# Substitutions in an antibody Fv against a DUF3572 family protein

The target, a DUF3572 family protein from Pseudomonadota (possibly one domain of it): MARPGKKPSALDREAAEAIALQGLTFLAEDAARMLRFLKLTGLELDEVRGRAGTPELSLAVLEHLAGDESLLLVFAASRGVAAESVSRAIALLDGAHL

The starting antibody Fv: VH: QVQLQESGPGLVAPSQSLSITCTVSGFSHSYYNVNWVRQPPGKGLEWLGMISFLGITRYNSALKSRLSISKDNSKSQVFLKMNSLHTDDTARYYCARFDKDALAYWGQGTTVTVSS VL: DIVLTQSPASLSASVGETVTITCRASGNINNDLAWYQQKQGKSPQLLVYYASKLNDGVPSRFSGSGSGTQYSLKINSLQPDDFGSYYCQHDGVRPWTFGGGTKLEIK

Predicted starting complex, target first:
């Protein structure tokens, strides 16, 4: 099968990873948010801490936000980002993941 | 509409391995984890383990050495393997989806009988 | 591992009665507790999550309560459809575990 379109630039990927880091800190600000993320991903807290900044964790955070509309809207409002930027970030990181 | 369906061997001999497939359909989003739960005849529910959409697995402490959970995202399938079967492993085996809050979606279950 | 002790193990009641089933955890589970109903020959169905939140479509005569290590499921004004088995389950620290179950039978 032909490969998908062109790879995103390093700047695009960097912006997507920055949104994911904002997502992670948003989850970490509330114990209930973080606990729920750990339950759904199967991660332990020290595994999250040790994997901060990795593409795998970044995708996990973004997918978690995208999968919960009310959580996504709170995140978007609290961080001043458009809710659509989360799905764009997923596409950039998933498309760059080879 | 979210649906889960288990497919298993029915009858298996002791000391052999069990393989069960859970096919998941009707997802409106990809954020989920799949859990395996079994129920021996006339007894209660026992959590076996889980796999997340990231491929992270966790297992029941007592059964961990005999269990393996894996997945194939392209087919929306999750697999349970259990080695070194005993007659005590006779049960109905369920897959269930944990979404944001609980095990909200269950398959119908498949019965596995371990007998000579 | 968290052990969940359900009581009673079985219960007989009449249509129209109110019943309470209890679930005690061996350690604090911080409201990470769900209740499931299982009718004969069927899969479990979610009733309550996070100790007290009612799943969509569940009648309001069902309610969950509790905190820490002590939790309850209350069923007001029992209907014929409510008879079956009930399980608590914690979904906090892994491994996740179920209570031993409560069989609710018609008197």
């Amino acid at each position: 099968m032909a490969r998908p379109g062109k790879k995103p630039s390093a700047l695009d990927r960097e912006a997507a990873e920055a949104i994911a880091l904002q997502g992670l800190t948003f989850l970490a600000e509330d114990a209930a948010r973080m606990l729920r993320f750990l339950k759904l991903t199967g991660l332990e807290l020290d595994e999250v801490r040790g994997r901060a900044g990795t593409p795998e964790l970044s995708l996990a955070v973004l997918e978690h936000l995208a999968g919960d509309e009310s959580l996504l809207l709170v995140f978007a409002a609290s961080r001043g980002v458009a809710a659509e930027s989360v799905s764009r970030a997923i596409a950039l990181l998933d498309g760059a993941h080879l | 509409q979210v649906q889960l369906q288990e497919s298993g061997p029915g009858l298996v001999a002791p000391s052999q391995s069990l393989s069960i497939t859970c096919t998941v359909s009707g997802f409106s989003h990809s954020y989920y984890n799949v859990n395996w739960v079994r129920q021996p005849p006339g007894k209660g529910l026992e959590w076996l383990g889980m796999i997340s959409f990231l491929g992270i697995t966790r297992y029941n402490s007592a059964l961990k050495s005999r269990l393996s959970i894996s997945k194939d995202n392209s087919k929306s399938q999750v697999f349970l393997k259990m080695n070194s079967l005993h007659t005590d492993d006779t049960a109905r085996y369920y897959c269930a989806r944990f979404d944001k809050d609980a095990l909200a979606y269950w398959g119908q279950g498949t019965t596995v009988t371990v007998s000579s | 591992d968290i052990v969940l002790t359900q009581s009673p193990a079985s219960l007989s009641a009449s249509v129209g009665e109110t019943v309470t089933i209890t679930c005690r955890a061996s350690g604090n589970i911080n409201n990470d507790l769900a209740w499931y109903q299982q009718k004969q020959g069927k899969s479990p169905q979610l009733l309550v999550y996070y100790a007290s939140k009612l799943n969509d479509g569940v009648p309001s005569r069902f309610s969950g309560s509790g905190s820490g290590t002590q939790y309850s499921l209350k069923i007001n004004s029992l209907q014929p459809d409510d008879f079956g088995s009930y399980y608590c389950q914690h979904d906090g620290v892994r491994p996740w575990t179920f209570g031993g179950g409560t069989k609710l039978e018609i008197k």

Antibody residues carry H: (heavy) or L: (light), and target residues have no prefix. Numbering is sequential along each chain. Every structure and binding effect described here is computed rather than measured.

The site comprises helical residues Arg36, Lys39, Leu40 and Thr41, a loop from Gly42 to Glu44, and further helical surface including Glu47, Ala60 and Glu63. Each trial is compared with the working design, the best so far, which is initially the starting Fv.

## H:p.Phe98Leu

H:Phe98 in CDR-H3 rests against Lys39 and Leu40. Is leucine here deleterious to binding?

Yes, it is predicted to be deleterious, and is dropped. Leucine keeps only the Leu40 contact. Although other residues gain contacts with Lys39, the larger ring probably covers this patch better.

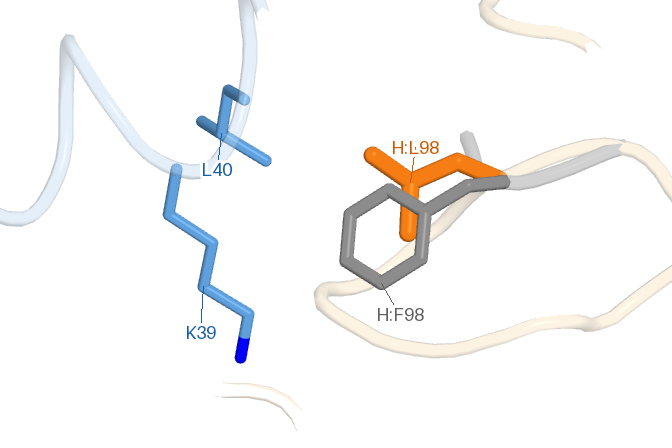
H:p.Phe98Leu beside Lys39 and Leu40, with the old side chain gray, the new one orange and target residues blue. These views use one predicted model apiece and draw its polar contacts as dashes; only those that persist from model to model count as bonds in the text.

## L:p.Arg94Glu

L:Arg94 in CDR-L3 hydrogen-bonds to the Lys39 backbone. With glutamate here, would the complex be more or less stable?

Far less stable, by prediction, so arginine stays. No reliable pose emerges. Glutamate cannot donate that hydrogen bond and may be repelled by the target's acidic loop.

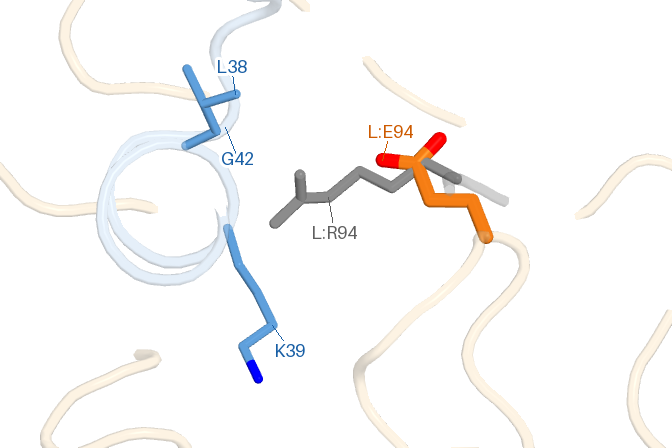
L:p.Arg94Glu with Leu38, Lys39 and Gly42.

## H:p.Asn33Asp and H:p.Ile56Met

H:Asn33 in CDR-H1 hydrogen-bonds to the Leu40 backbone, and H:Ile56 in CDR-H2 lies against Gly42 and Leu43. True or false: these substitutions would boost affinity?

False; predicted affinity falls, and neither is kept. Aspartate only grazes Leu40 and Thr41, while methionine moves to Glu47. Replacing a hydrogen-bond donor with a charge may be costly, but neither substitution is isolated.

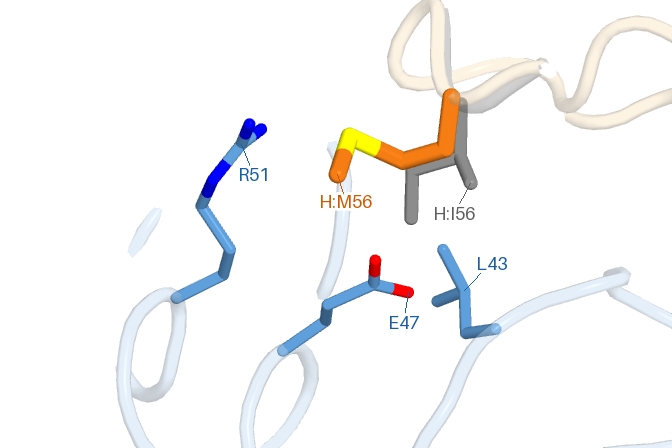
H:p.Ile56Met with Leu43, Glu47 and Arg51.

## H:p.Asp101Gly and L:p.Gly92Glu

H:Asp101 in CDR-H3 forms a salt bridge with Arg36, and L:Gly92 in CDR-L3 scarcely reaches Lys39. Does this pair of substitutions affect binding?

It seems to: modelled binding probably weakens, and the pair is dropped. Glutamate pairs with Lys39, but the pose shifts, and both the Arg36 bridge and the H:Asn33 hydrogen bond disappear. The new bridge may not repay those losses.

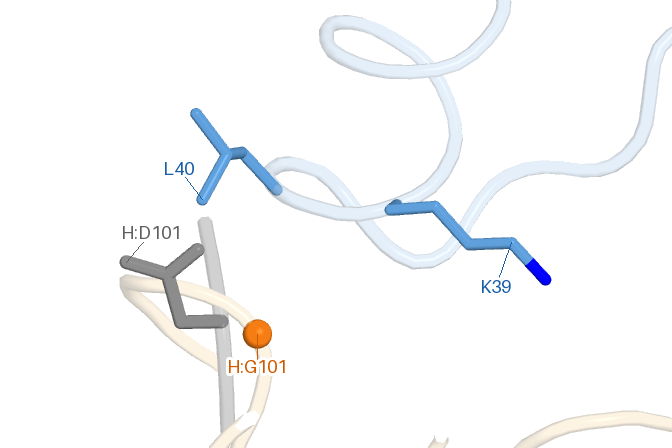
H:p.Asp101Gly with Lys39 and Leu40.

## H:p.Lys100Tyr

H:Lys100 in CDR-H3 just brushes Leu40. Is the tyrosine variant expected to keep, gain or lose binding?

It is expected to keep about the same binding, so lysine stays. Tyrosine contacts Leu40, His64, Gly67 and Asp68 and hydrogen-bonds to the His64 and Gly67 backbones. The cost of displacing water may offset these additions.

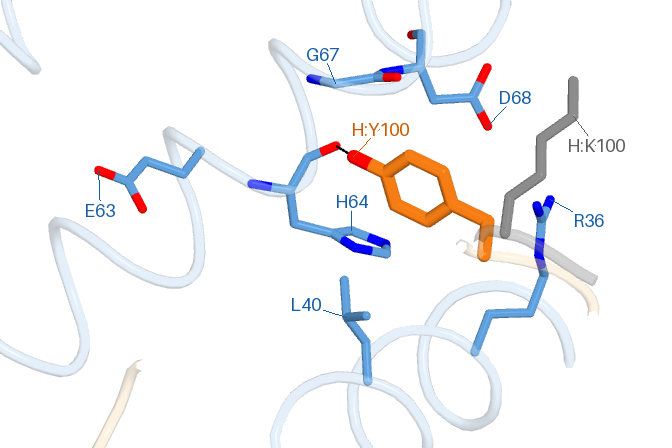
H:p.Lys100Tyr with Leu40, His64, Gly67 and Asp68.

## H:p.Arg58Asp

H:Arg58 in CDR-H2 forms salt bridges with Glu44 and Glu47 and hydrogen-bonds to the Gly42 backbone. Is aspartate deleterious?

Probably, according to the prediction, and arginine stays. Aspartate makes no lasting target contact, plausibly because it faces like charges.

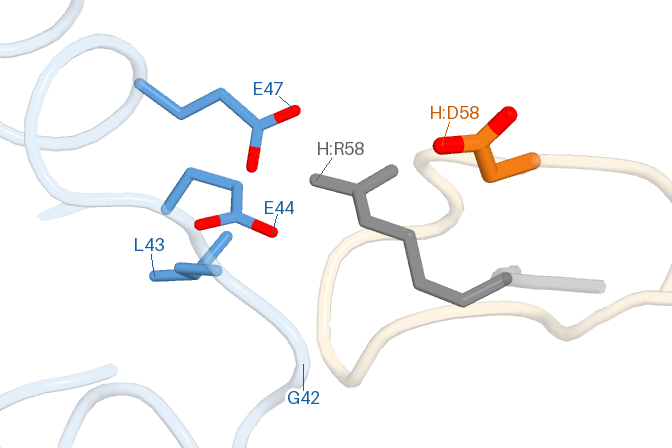
H:p.Arg58Asp with Gly42, Leu43, Glu44 and Glu47.

## H:p.Ile56Thr

H:Ile56 sits against Gly42 and Leu43. Would threonine make the complex more or less stable?

About equally stable in the model, so isoleucine remains. Threonine hydrogen-bonds to Glu47 and its neighbours gain contacts, but H:Arg58 loses its Glu47 bridge. The changes may cancel.

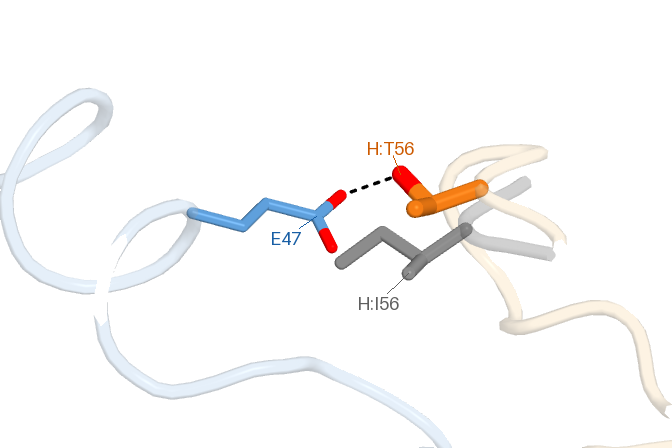
H:p.Ile56Thr with Glu47.

## H:p.Tyr31Phe and H:p.Asp101Ala

H:Tyr31 in CDR-H1 leans on Glu63 and His64, while H:Asp101 pairs with Arg36. True or false: these substitutions would raise affinity?

False; computed affinity goes down, and both are discarded. Phenylalanine contacts Ala60 and Glu63, while alanine hardly meets the target. The lost salt bridge is a plausible cause, though the missing hydroxyl could also matter.

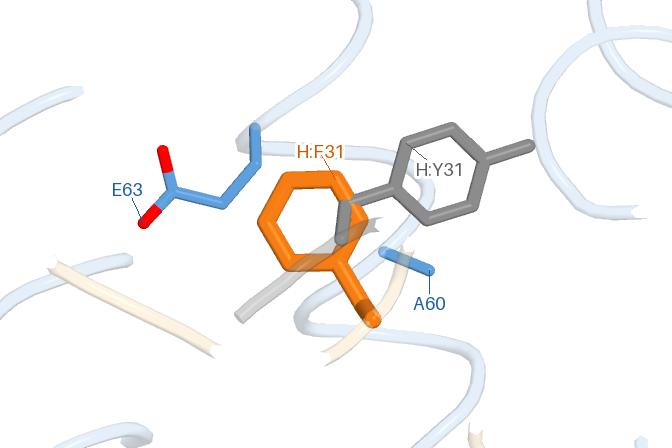
H:p.Tyr31Phe with Ala60 and Glu63.

## H:p.Ser52Pro

H:Ser52 in CDR-H2 touches Thr41 and hydrogen-bonds to its backbone. Does proline affect binding?

It seems to: predicted binding weakens greatly, so serine stays. Proline contacts Gly42 instead. Its ring cannot donate a hydrogen bond and may distort CDR-H2.

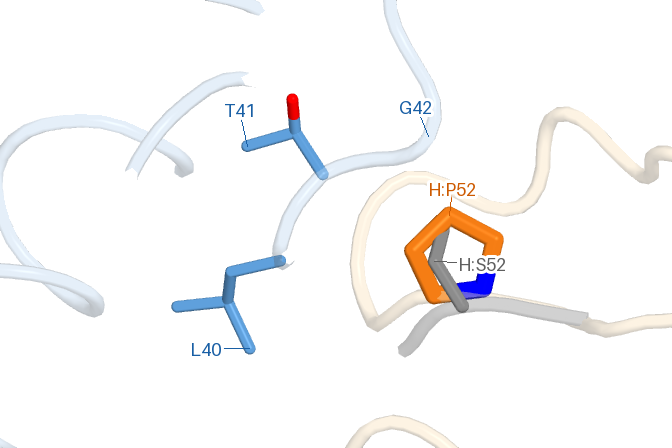
H:p.Ser52Pro with Leu40, Thr41 and Gly42.

## H:p.Leu54Gly and H:p.Asp99Ser

H:Leu54 in CDR-H2 nestles against Thr41 and Ala60, whereas H:Asp99 in CDR-H3 has no consistent target contact. Should we expect this variant to keep, gain or lose binding?

It is predicted to lose a great deal and is set aside. Its pose is uncertain. Glycine removes a hydrophobic side chain and may loosen the loop, but the serine could contribute too.

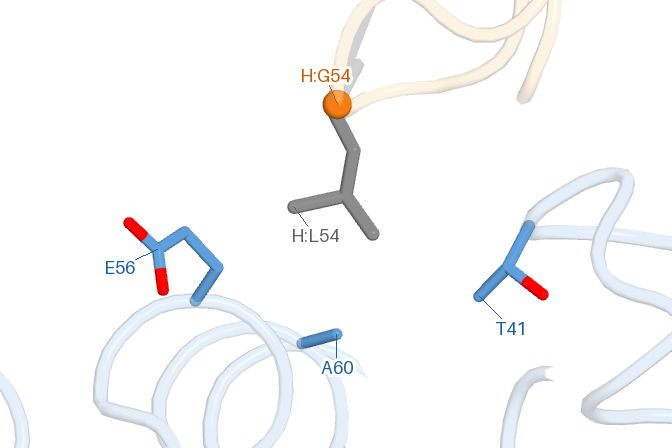
H:p.Leu54Gly overlaid on the working design's pose, with Thr41, Glu56 and Ala60.

## H:p.Asp101Arg

H:Asp101 is the salt-bridge partner of Arg36. Is arginine here deleterious?

Yes, predicted binding suffers, and aspartate stays. Arginine merely skims Arg36, Lys39 and Leu40. This single substitution supports the inference that the basic patch prefers an acidic partner.

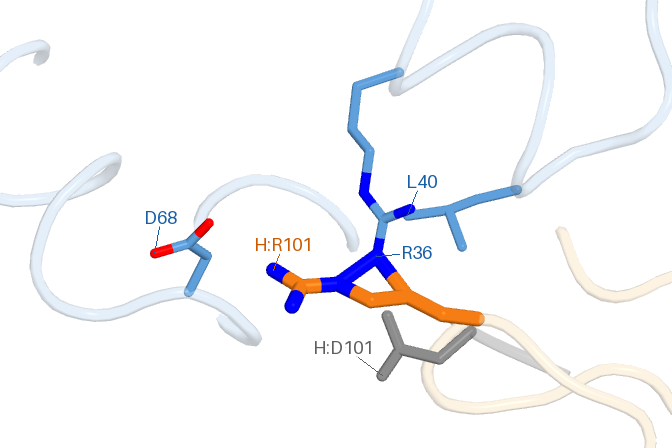
H:p.Asp101Arg with Arg36, Leu40 and Asp68.

## H:p.Tyr31Ser and L:p.Trp96Tyr

H:Tyr31 contacts Glu63 and His64, and L:Trp96 in CDR-L3 grazes Lys39. With both substitutions, would the complex be more or less stable?

Less stable, as computed, so neither is adopted. Serine hydrogen-bonds to Glu63 but gives up His64, and the new tyrosine still only grazes Lys39. Reduced aromatic surface at either position could be responsible.

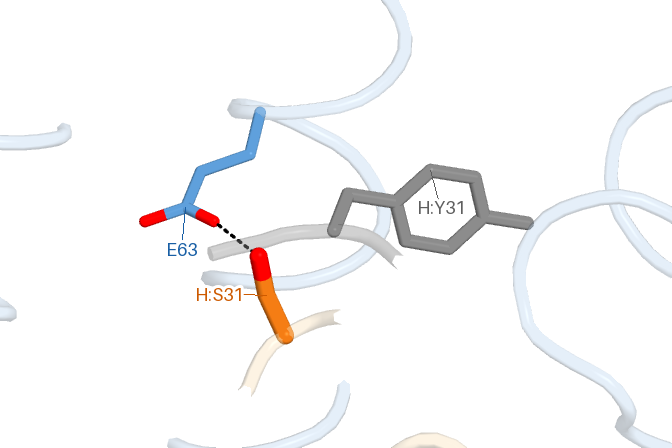
H:p.Tyr31Ser with Glu63.

## H:p.His29Leu

H:His29 in CDR-H1 has no persistent contact with the target. True or false: leucine would boost affinity?

False; predicted affinity drops sharply, and histidine stays. No dependable pose is found, and the contacts do not explain the loss. Histidine may help shape CDR-H1.

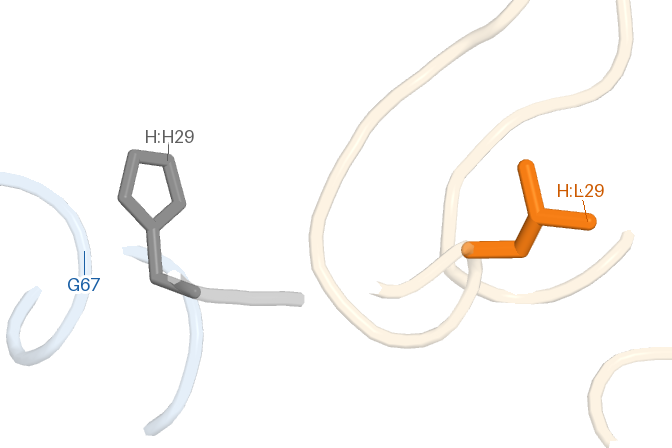
H:p.His29Leu overlaid on the working design's pose, with Gly67.

## H:p.His29Leu and H:p.Asp101Glu

H:His29 lacks a regular target partner, while H:Asp101 pairs with Arg36. Do these substitutions together affect binding?

They seem to: modelled binding is far weaker, and both are dropped. Glutamate bridges to Arg36 and Lys39, while leucine finds no partner. Leucine alone incurs a large penalty, so glutamate need not be at fault.

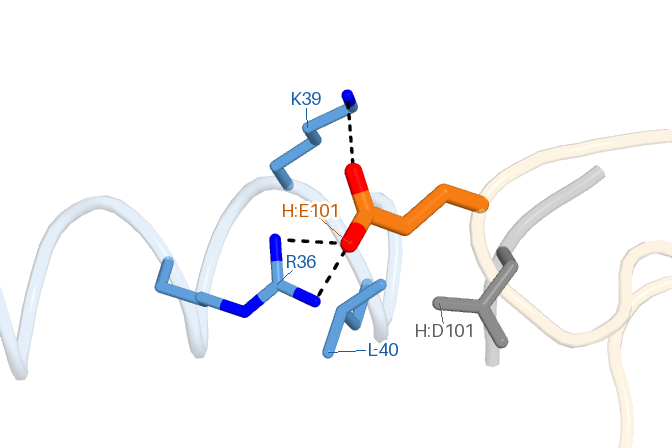
H:p.Asp101Glu with Arg36, Lys39 and Leu40.

## H:p.Asn33Ala

H:Asn33 hydrogen-bonds to the Leu40 backbone. Is the alanine variant expected to keep, gain or lose binding?

It is expected to gain binding, and becomes the working design. Alanine's own backbone now bonds to that of Leu40, and H:Phe53 makes a similar bond with Thr41. H:Ser52 also settles against Gly42, and H:Asp101 against Arg36. A small, uncharged side chain probably lets the backbones approach more closely.

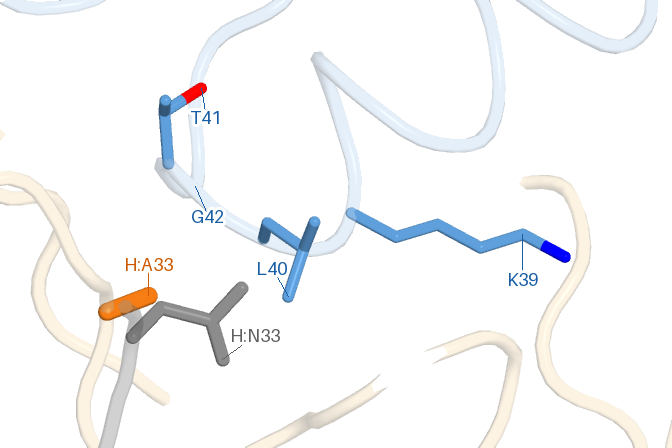
H:p.Asn33Ala with Lys39, Leu40, Thr41 and Gly42.

## H:p.Asp99His and L:p.Asp32Phe

H:Asp99 now brushes Leu40, and L:Asp32 in CDR-L1 forms a salt bridge with Lys39. Are these substitutions deleterious?

No; they are predicted to be advantageous, and both are kept. Histidine still only brushes Leu40, while phenylalanine trades the salt bridge for contact with Leu35. H:Leu54 reaches Glu56, and new hydrogen bonds link H:Asp101 to Lys39 and L:Arg94 to the Leu43 backbone. Hydrophobic contact may outweigh the lost bridge because Lys39 still has L:Asp91, but neither substitution can be credited alone.

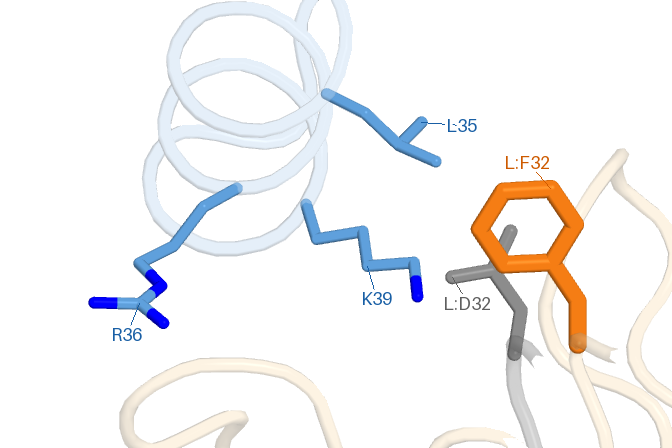
L:p.Asp32Phe with Leu35, Arg36 and Lys39.

## H:p.Asn33Ala, H:p.Asp99His and L:p.Asp32Phe together

The best design overall carries these substitutions and is predicted to bind far better than the start: VH: QVQLQESGPGLVAPSQSLSITCTVSGFSHSYYAVNWVRQPPGKGLEWLGMISFLGITRYNSALKSRLSISKDNSKSQVFLKMNSLHTDDTARYYCARFHKDALAYWGQGTTVTVSS VL: DIVLTQSPASLSASVGETVTITCRASGNINNFLAWYQQKQGKSPQLLVYYASKLNDGVPSRFSGSGSGTQYSLKINSLQPDDFGSYYCQHDGVRPWTFGGGTKLEIK

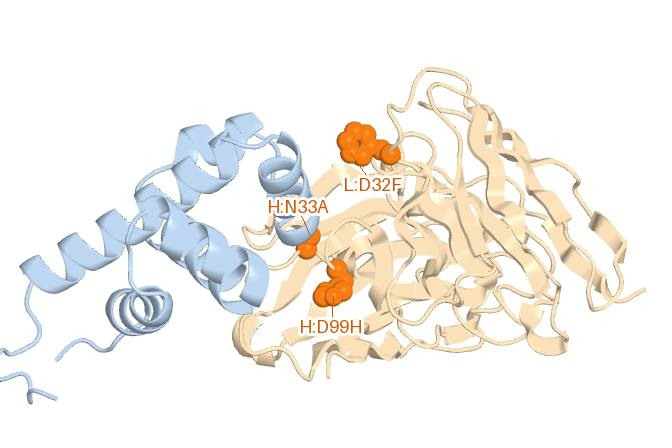
The final complex, with the target pale blue, the antibody pale orange and the substituted side chains as orange spheres.

## What this target wants

At the centre, the predictions favor backbone pairing with Leu40 and Thr41, helped by small H:Ala33, with H:Ser52 beside Gly42. Around it they favor aromatic and hydrophobic cover: H:Phe98 on Lys39 and Leu40, H:Phe53 and H:Leu54 around Leu43 and Glu56, H:Tyr31 on Ala60 and Glu63, and L:Phe32 on Leu35. Of these covering residues, only H:Phe98 is tested alone.

They also favor complementary charges: H:Asp101 for Arg36, L:Asp91 for Lys39, H:Arg58 for Glu44 and Glu47, and L:Arg94 for Glu44.

The predictions argue against reversing the charge of H:Arg58, H:Asp101 or L:Arg94, and against replacing H:Ser52 with proline or H:His29 with leucine. Extra contacts alone, like those of H:Tyr100, need not improve predicted binding.